# Mutating a nanobody against a plasmid stabilization protein

The target is a plasmid stabilization protein from Alphaproteobacteria.

Target sequence: MPDLVYRPAALADLDAIYDHIAADNPRRAFAYVQDIRERCRLLETHPRLGPAREDLGIGVRIYTTLQRVMVAYRISENSISIVRVFYGERDYAALMRAQDDAEPSDTA

Starting nanobody, numbered sequentially rather than by an antibody scheme: EVQLVESGGGLVQAGGSLRLSCAASGFTFSDYTMGWYRQAPGKQRVVVASIGTDGKIYYPDSVKGRFTISRDNAKNTVYLQMNSLKPEDTAVYYCAKHRISNSGIDIHWGQGTQVTVSS

Structure prediction before any mutation:
Amino acid sequence: MPDLVYRPAALADLDAIYDHIAADNPRRAFAYVQDIRERCRLLETHPRLGPAREDLGIGVRIYTTLQRVMVAYRISENSISIVRVFYGERDYAALMRAQDDAEPSDTA
Amino acid sequence: EVQLVESGGGLVQAGGSLRLSCAASGFTFSDYTMGWYRQAPGKQRVVVASIGTDGKIYYPDSVKGRFTISRDNAKNTVYLQMNSLKPEDTAVYYCAKHRISNSGIDIHWGQGTQVTVSS
């Protein structure tokens, strides 16, 4: 099975989600971030769960989970790379296009 | 060993100001999001400020505009400037470090410092 790997921007997204919920309930914030991580583990066995979104970047797929979480990821030979994790009704398409221009060396 | 040591708490009248400091050791400070949490009697511990490794800052609405978090990576120290204090801000304030990594969620708390705001 390919390894599930969170890129630095995705880890920063999870930190922001944690902080947003932790303002009211840190125990729930911890549990919610763990839920996101568990849902992303499905990509290890079902990598095509998210439809392809080449308009957001080469090889990008979007997996929607927990109703309000959009996971942007790529499939490579040995890994599932989680590129971003968006929460709520953000314009994630615009954010993905800006980030893709800024990280051209993520092919390794 | 990880150590987070808070200081600067105390008793202050409503409308006053306090500055909290947290000296950190035992980990690579610049790799962690640093934050301040508070816990009022009978309530859950909740975040009131965080500052990420990239300098991104978060405040909940209850303190936005009154509280300012900053960090000094050269001194391994995080600060919380609290202005326009209200009795509702009375709580034990905790410094925290956290990092969400590929291996999981790493959260560590300090011992806390009491802030009491009188009317």

Every structure and outcome here is computed, so each verdict comes from a prediction rather than an assay.

Variant 1. Carrying N102S, the binder is predicted to attach to the target less firmly. N102, in the binder's CDR3 loop, rests against target V5 and Y6 and hydrogen-bonds to the backbone of Y6, with a further backbone hydrogen bond linking it to target R37. The serine variant cannot be placed reliably, but its shorter side chain may fail to reach that strand. The starting design remains the parent, the design on which the next mutation is made.

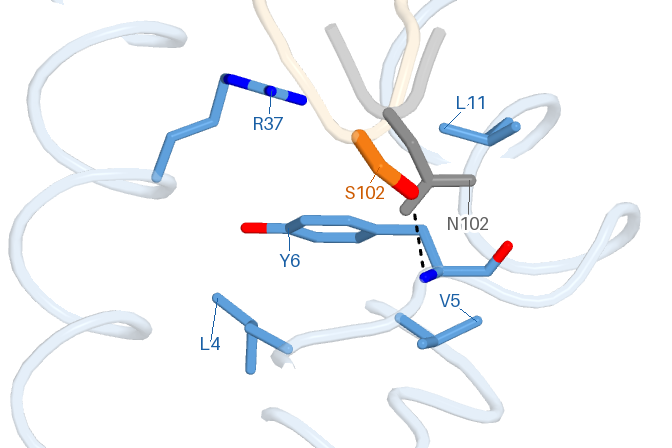
N102S near target L4, V5, Y6, L11 and R37, with the old side chain in gray, the new one in orange and target residues in blue. These views use one predicted model apiece and draw its polar contacts as dashes; a bond that most other predictions lack is treated as absent in the text.

Variant 2. With the parent as the baseline, Y58F raises predicted affinity for the target. In CDR2, Y58 lies against D19 and A23 of a target helix, and phenylalanine keeps both contacts while adding target H20. Removing the hydroxyl probably lets the ring settle more snugly on the helix. Y58F is carried forward in the new parent.

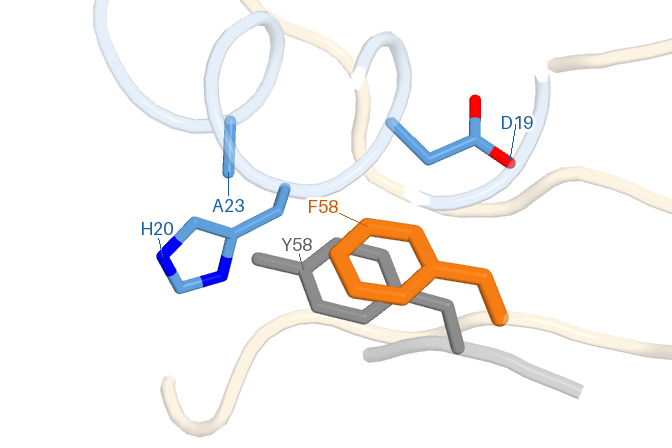
Y58F beside target D19, H20 and A23.

Variant 3. With I107E, the modelled complex seems more loosely bound. The CDR3 isoleucine touches target Y18 and F30. Glutamate still meets F30 and hydrogen-bonds to Y18, but binder Y37 loses its own hydrogen bond to that tyrosine, and binder F58 loses contact with target H20. The likely problem is that one hydrogen bond merely replaces another, at the price of putting a charge against an aromatic patch.

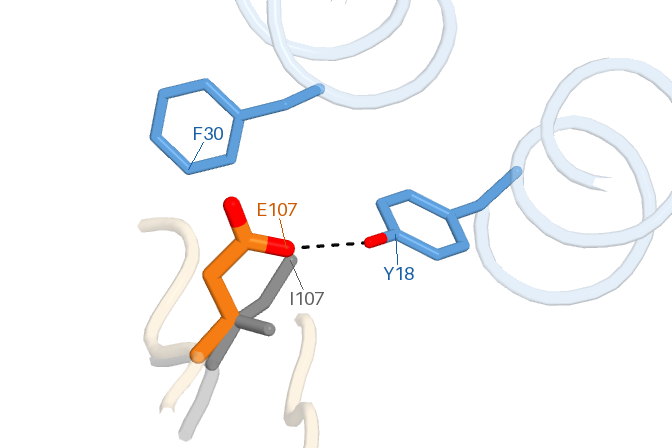
I107E beside target Y18 and F30.

Variant 4. N102Y leaves the binder's predicted hold on the target much looser than the parent's. The parent's asparagine ties CDR3 to target Y6 and R37 through hydrogen bonds involving backbone atoms. No dependable arrangement emerges with tyrosine, whose ring plausibly cannot reproduce the way a small amide meets the edge of a strand.

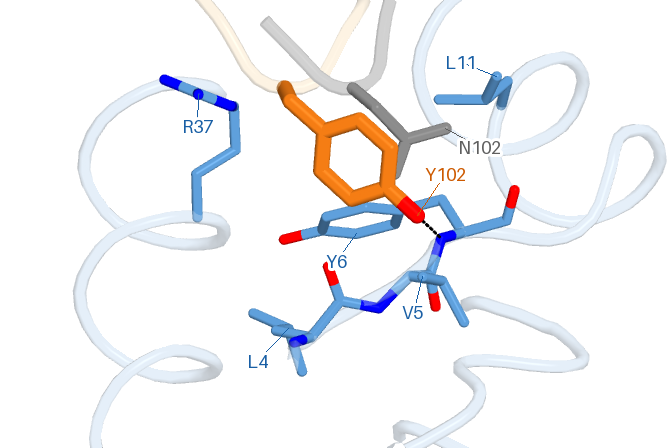
N102Y with target L4, V5, Y6, L11 and R37.

Variant 5. N102W is a large loss for predicted binding. Tryptophan offers far more nonpolar surface than the asparagine beside target Y6, yet the resulting model is too uncertain to read for contacts. Extra surface appears to be no substitute for a well-placed hydrogen bond.

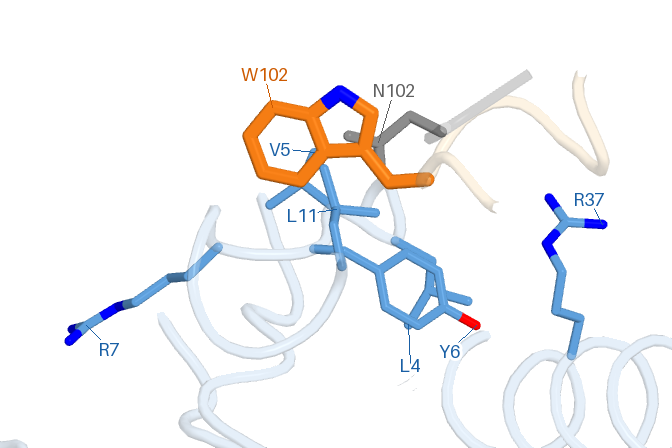
N102W with target L4, V5, Y6, R7, L11 and R37.

Variant 6. Carrying N102S, this time alongside F58, the binder is expected to attach much less firmly than the parent. Again, asparagine's defined contacts with target Y6 and R37 give way to an uncertain placement. The improvement in CDR2 does not rescue the mutation, and since serine is small, excess bulk cannot be the whole explanation at this position.

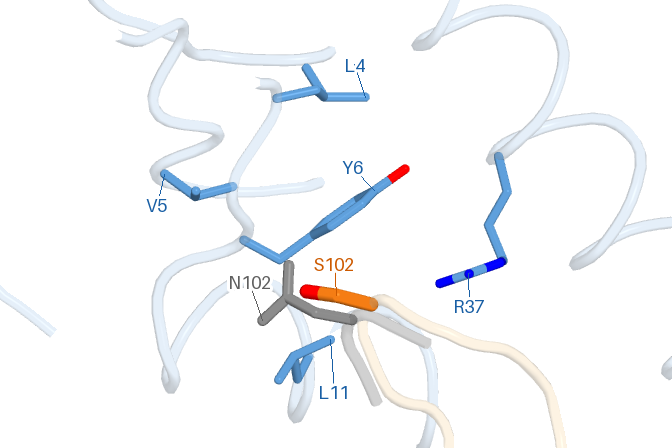
N102S on the F58 parent, near target L4, V5, Y6, L11 and R37.

Variant 7. Relative to the parent, I107F keeps computed affinity at about baseline. Where isoleucine meets target Y18 and F30, phenylalanine only grazes Y18, and binder I100 also loses contact with target V33. These losses cost little, which suggests that glutamate's trouble here came from its charge or polarity. The parent keeps I107.

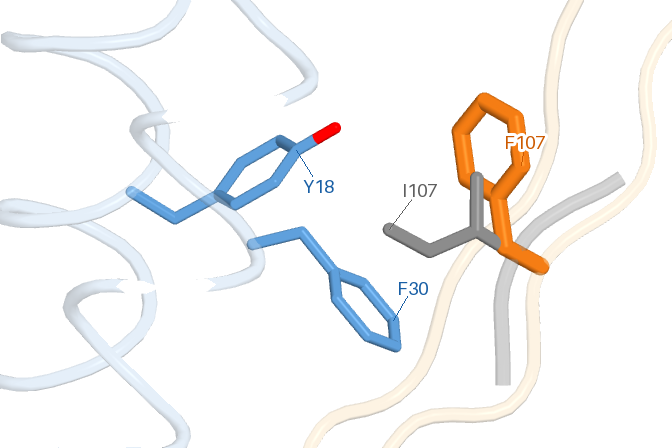
I107F beside target Y18 and F30.

Variant 8. With N102V, the predicted complex seems far more loosely bound. Valine is close to asparagine in size, but its branched, nonpolar side chain cannot hydrogen-bond to the backbone of target Y6. Its own contacts are unresolved. With small, medium and large replacements all faring poorly, the simplest inference is that this site needs the reach and bonding geometry of asparagine's amide.

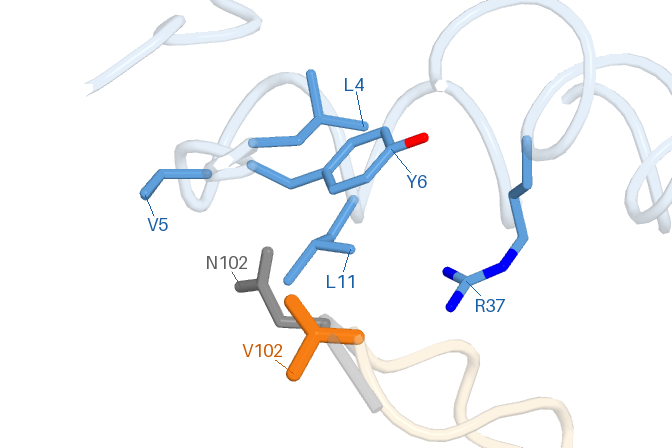
N102V with target L4, V5, Y6, L11 and R37.

Variant 9. T33P leaves the binder's modelled hold looser than the parent's. T33, in CDR1, hydrogen-bonds to target D15, whereas proline can only lean against it. Contacts also disappear between binder Y37 and target P26, binder V46 and target D24, and binder H98 and target Y18. Losing the hydroxyl probably matters, and proline's constrained backbone may also shift how the binder sits.

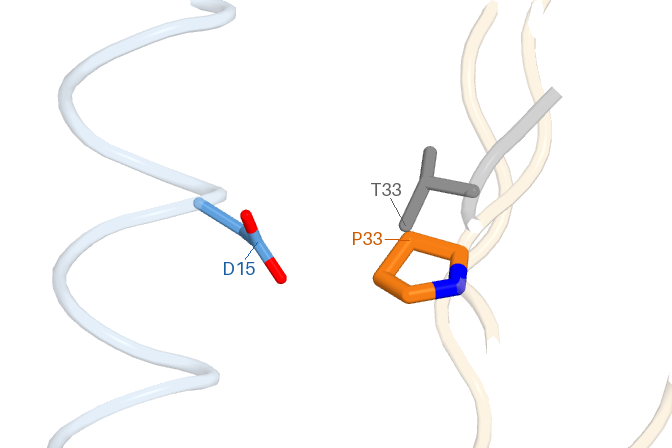
T33P beside target D15.

Variant 10. G104F is a loss for computed binding. This CDR3 position only brushes target R37, whether it holds glycine or phenylalanine, so the contacts do not explain the result. One possibility is that the loop relies on backbone angles that glycine adopts more easily.

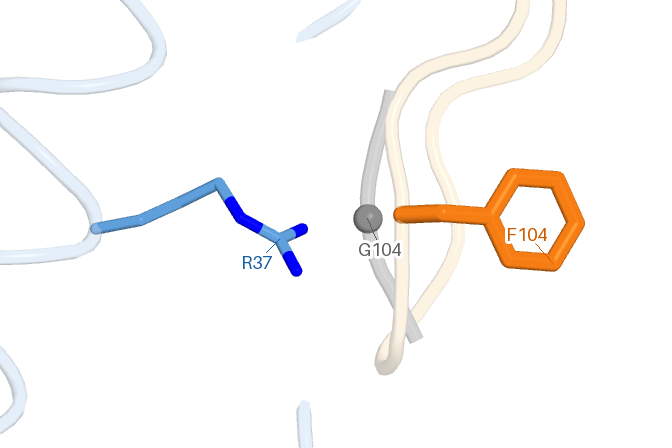
G104F near target R37.

Variant 11. Carrying T33Y, the binder is predicted to attach less firmly. Tyrosine touches target D15 without making threonine's hydrogen bond, presumably because its hydroxyl sits much farther from the backbone. Together with the proline result, this suggests that D15 needs a donor at a suitable distance, and that simple contact is not enough.

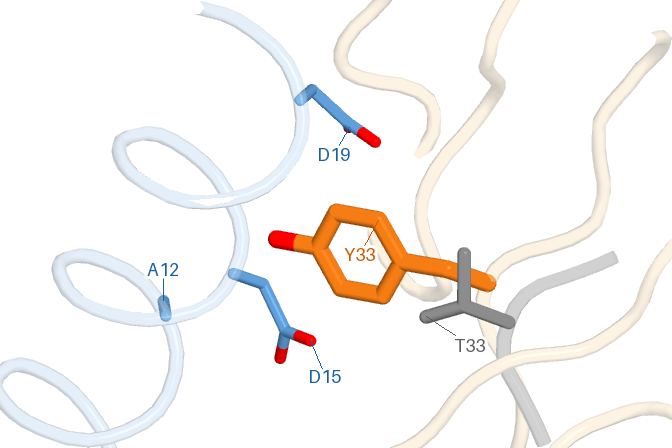
T33Y with target A12, D15 and D19.

Variant 12. Compared with the parent, K56L lowers expected affinity for the target. K56, in CDR2, makes only glancing contact with target A16, and leucine finds no consistent partner. So small a change at the rim of the interface does not account for the drop.

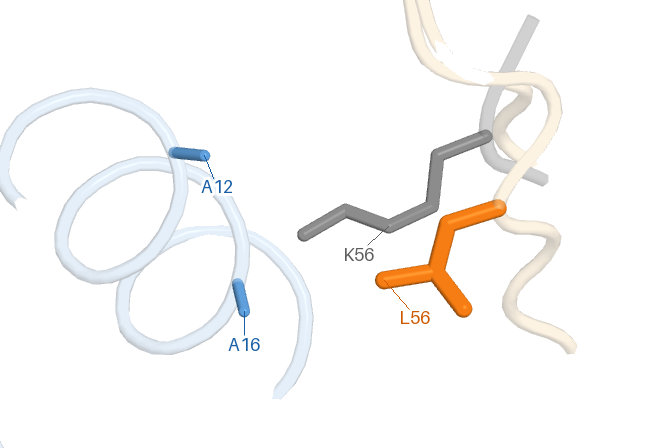
K56L near target A12 and A16.

Variant 13. With F58A, the computed complex seems more loosely bound. The phenylalanine ring spans target D19, H20 and A23, while alanine's methyl group maintains none of these contacts. Phenylalanine thus outperforms both tyrosine and alanine, which points to a ring that is useful for covering the helix and works better without a hydroxyl.

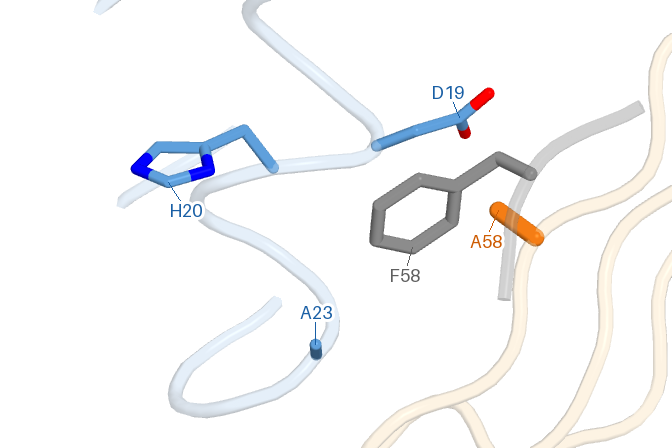
F58A beside target D19, H20 and A23.

Variant 14. H98R leaves the binder's predicted hold on the target much tighter than the parent's. Near the start of CDR3, histidine hydrogen-bonds to target D15 and lies against target Y18. Arginine keeps the Y18 contact and forms salt bridges with target D15 and D19, which sit about one helical turn apart. Its length and broad, positively charged tip seem well suited to spanning this acidic pair, outweighing a lost contact between binder I100 and target V33. The parent now carries Y58F/H98R.

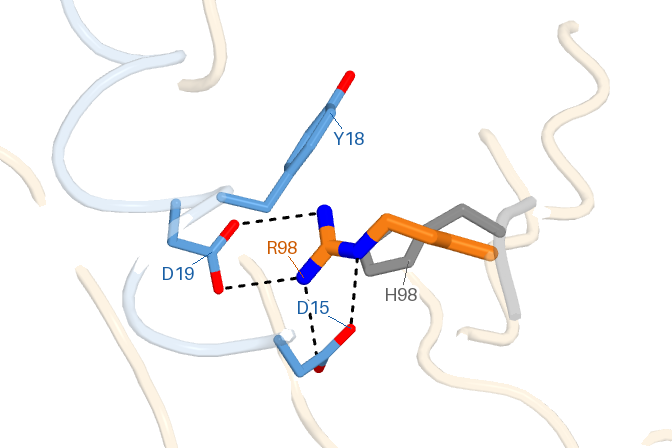
H98R with target D15, Y18 and D19.

Variant 15. S103T is predicted to be roughly binding-neutral. Both serine and threonine at this CDR3 position just skim target R37, so the added methyl group apparently has little to gain or disturb. The parent keeps S103.

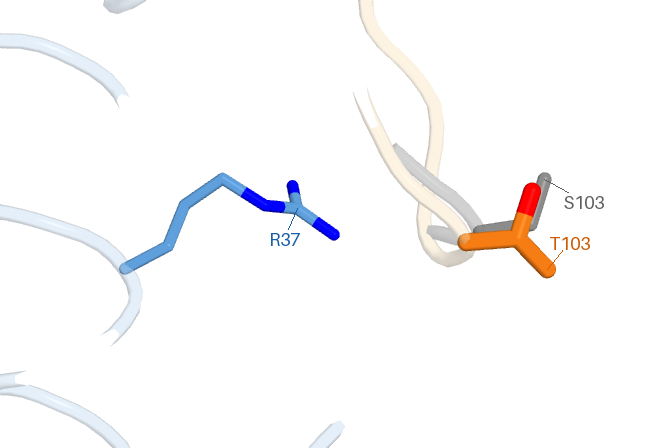
S103T near target R37.

Variant 16. Carrying I100E, the binder is expected to attach far less firmly. In CDR3, I100 nestles against target L14 and D15. Glutamate keeps those contacts, adds target L11 and forms a salt bridge with target R37. However, binder I105 trades target V33 and Q34 for Y18, and binder Y37 loses target P26. A carboxylate placed among leucines and near an aspartate probably costs more than the salt bridge returns, especially when neighbouring contacts are disturbed.

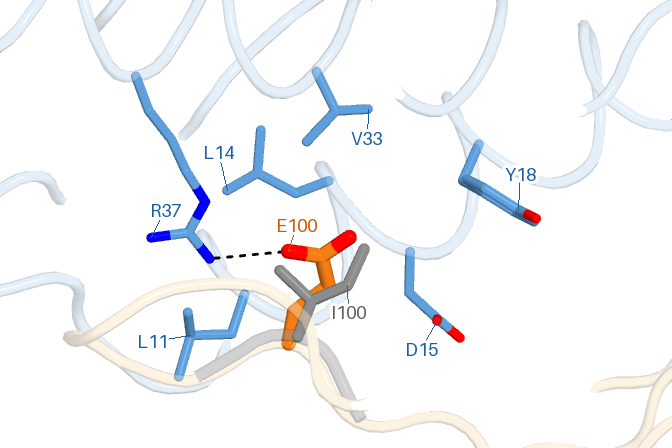
I100E with target L11, L14, D15, Y18, V33 and R37.

Variant 17. With the parent as the baseline, R98D sharply lowers predicted affinity. Arginine's salt bridges to target D15 and D19 vanish, as does its contact with target Y18, and aspartate brings a negative charge close to D15. The order of arginine, then histidine, then aspartate fits the idea that this site rewards complementary charge.

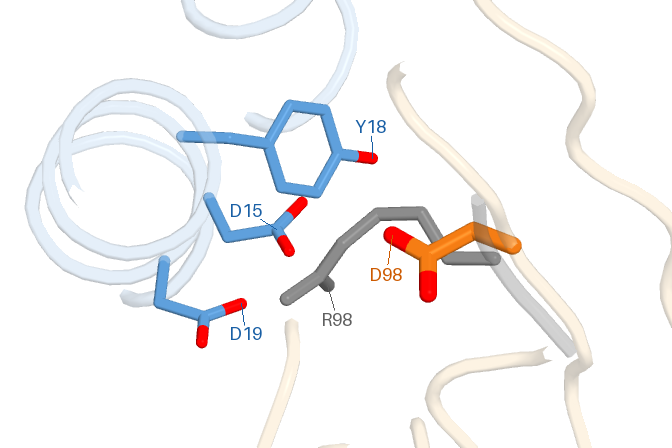
R98D with target D15, Y18 and D19.

Variant 18. With K56V, the modelled complex seems about as tightly bound as the parent. Lysine's faint contact with target A16 is lost, and valine makes no lasting contact of its own. Valine removes the positive charge just as leucine did, so charge loss alone cannot explain the leucine result, and the contacts do not tell the two apart. The parent keeps K56.

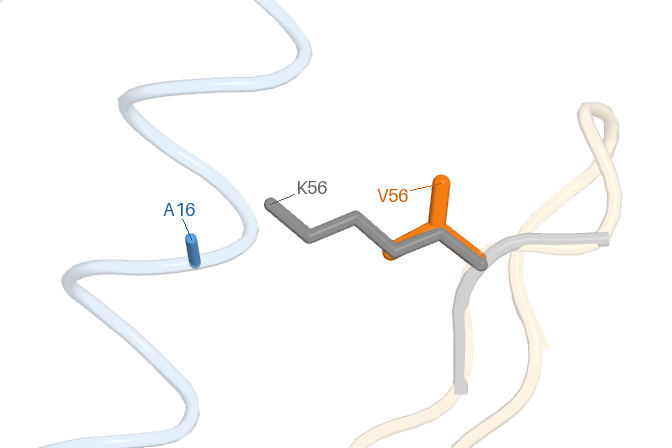
K56V near target A16.

The best design overall carries Y58F/H98R. It is predicted to bind far better than the starting nanobody, and its interface is modelled with confidence.

Final sequence: EVQLVESGGGLVQAGGSLRLSCAASGFTFSDYTMGWYRQAPGKQRVVVASIGTDGKIFYPDSVKGRFTISRDNAKNTVYLQMNSLKPEDTAVYYCAKRRISNSGIDIHWGQGTQVTVSS

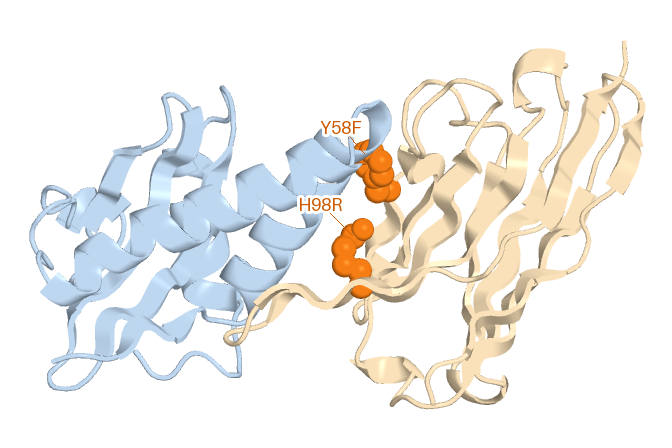
The whole final complex, with the target in pale blue, the binder in pale orange and the side chains changed by Y58F/H98R as orange spheres.

The predictions favor a binder that matches the target's acidic helix with positive charge and well-placed hydrogen bonds. Arginine at binder position 98 bridges target D15 and D19, supported by the short hydroxyl side chains of binder T33 at D15 and binder S50 at D19. Farther along the helix, a phenyl ring at binder position 58 covers target D19, H20 and A23. In CDR3, the preference is for asparagine at 102 to meet the backbone of target Y6, glycine at 104, and nonpolar side chains at 100 and 107. Binder Y37, V46, V47, S101 and I105 also contact the target, although their preferences, like that of S50, are untested.

The predictions argue against acidic residues at binder positions 98, 100 and 107, even when they create a new salt bridge or hydrogen bond. They also disfavor replacing N102, giving up the hydrogen bond at 33, removing the ring at 58, and placing phenylalanine at 104 or leucine at 56. K56V, S103T and I107F are each tolerated but bring no predicted gain.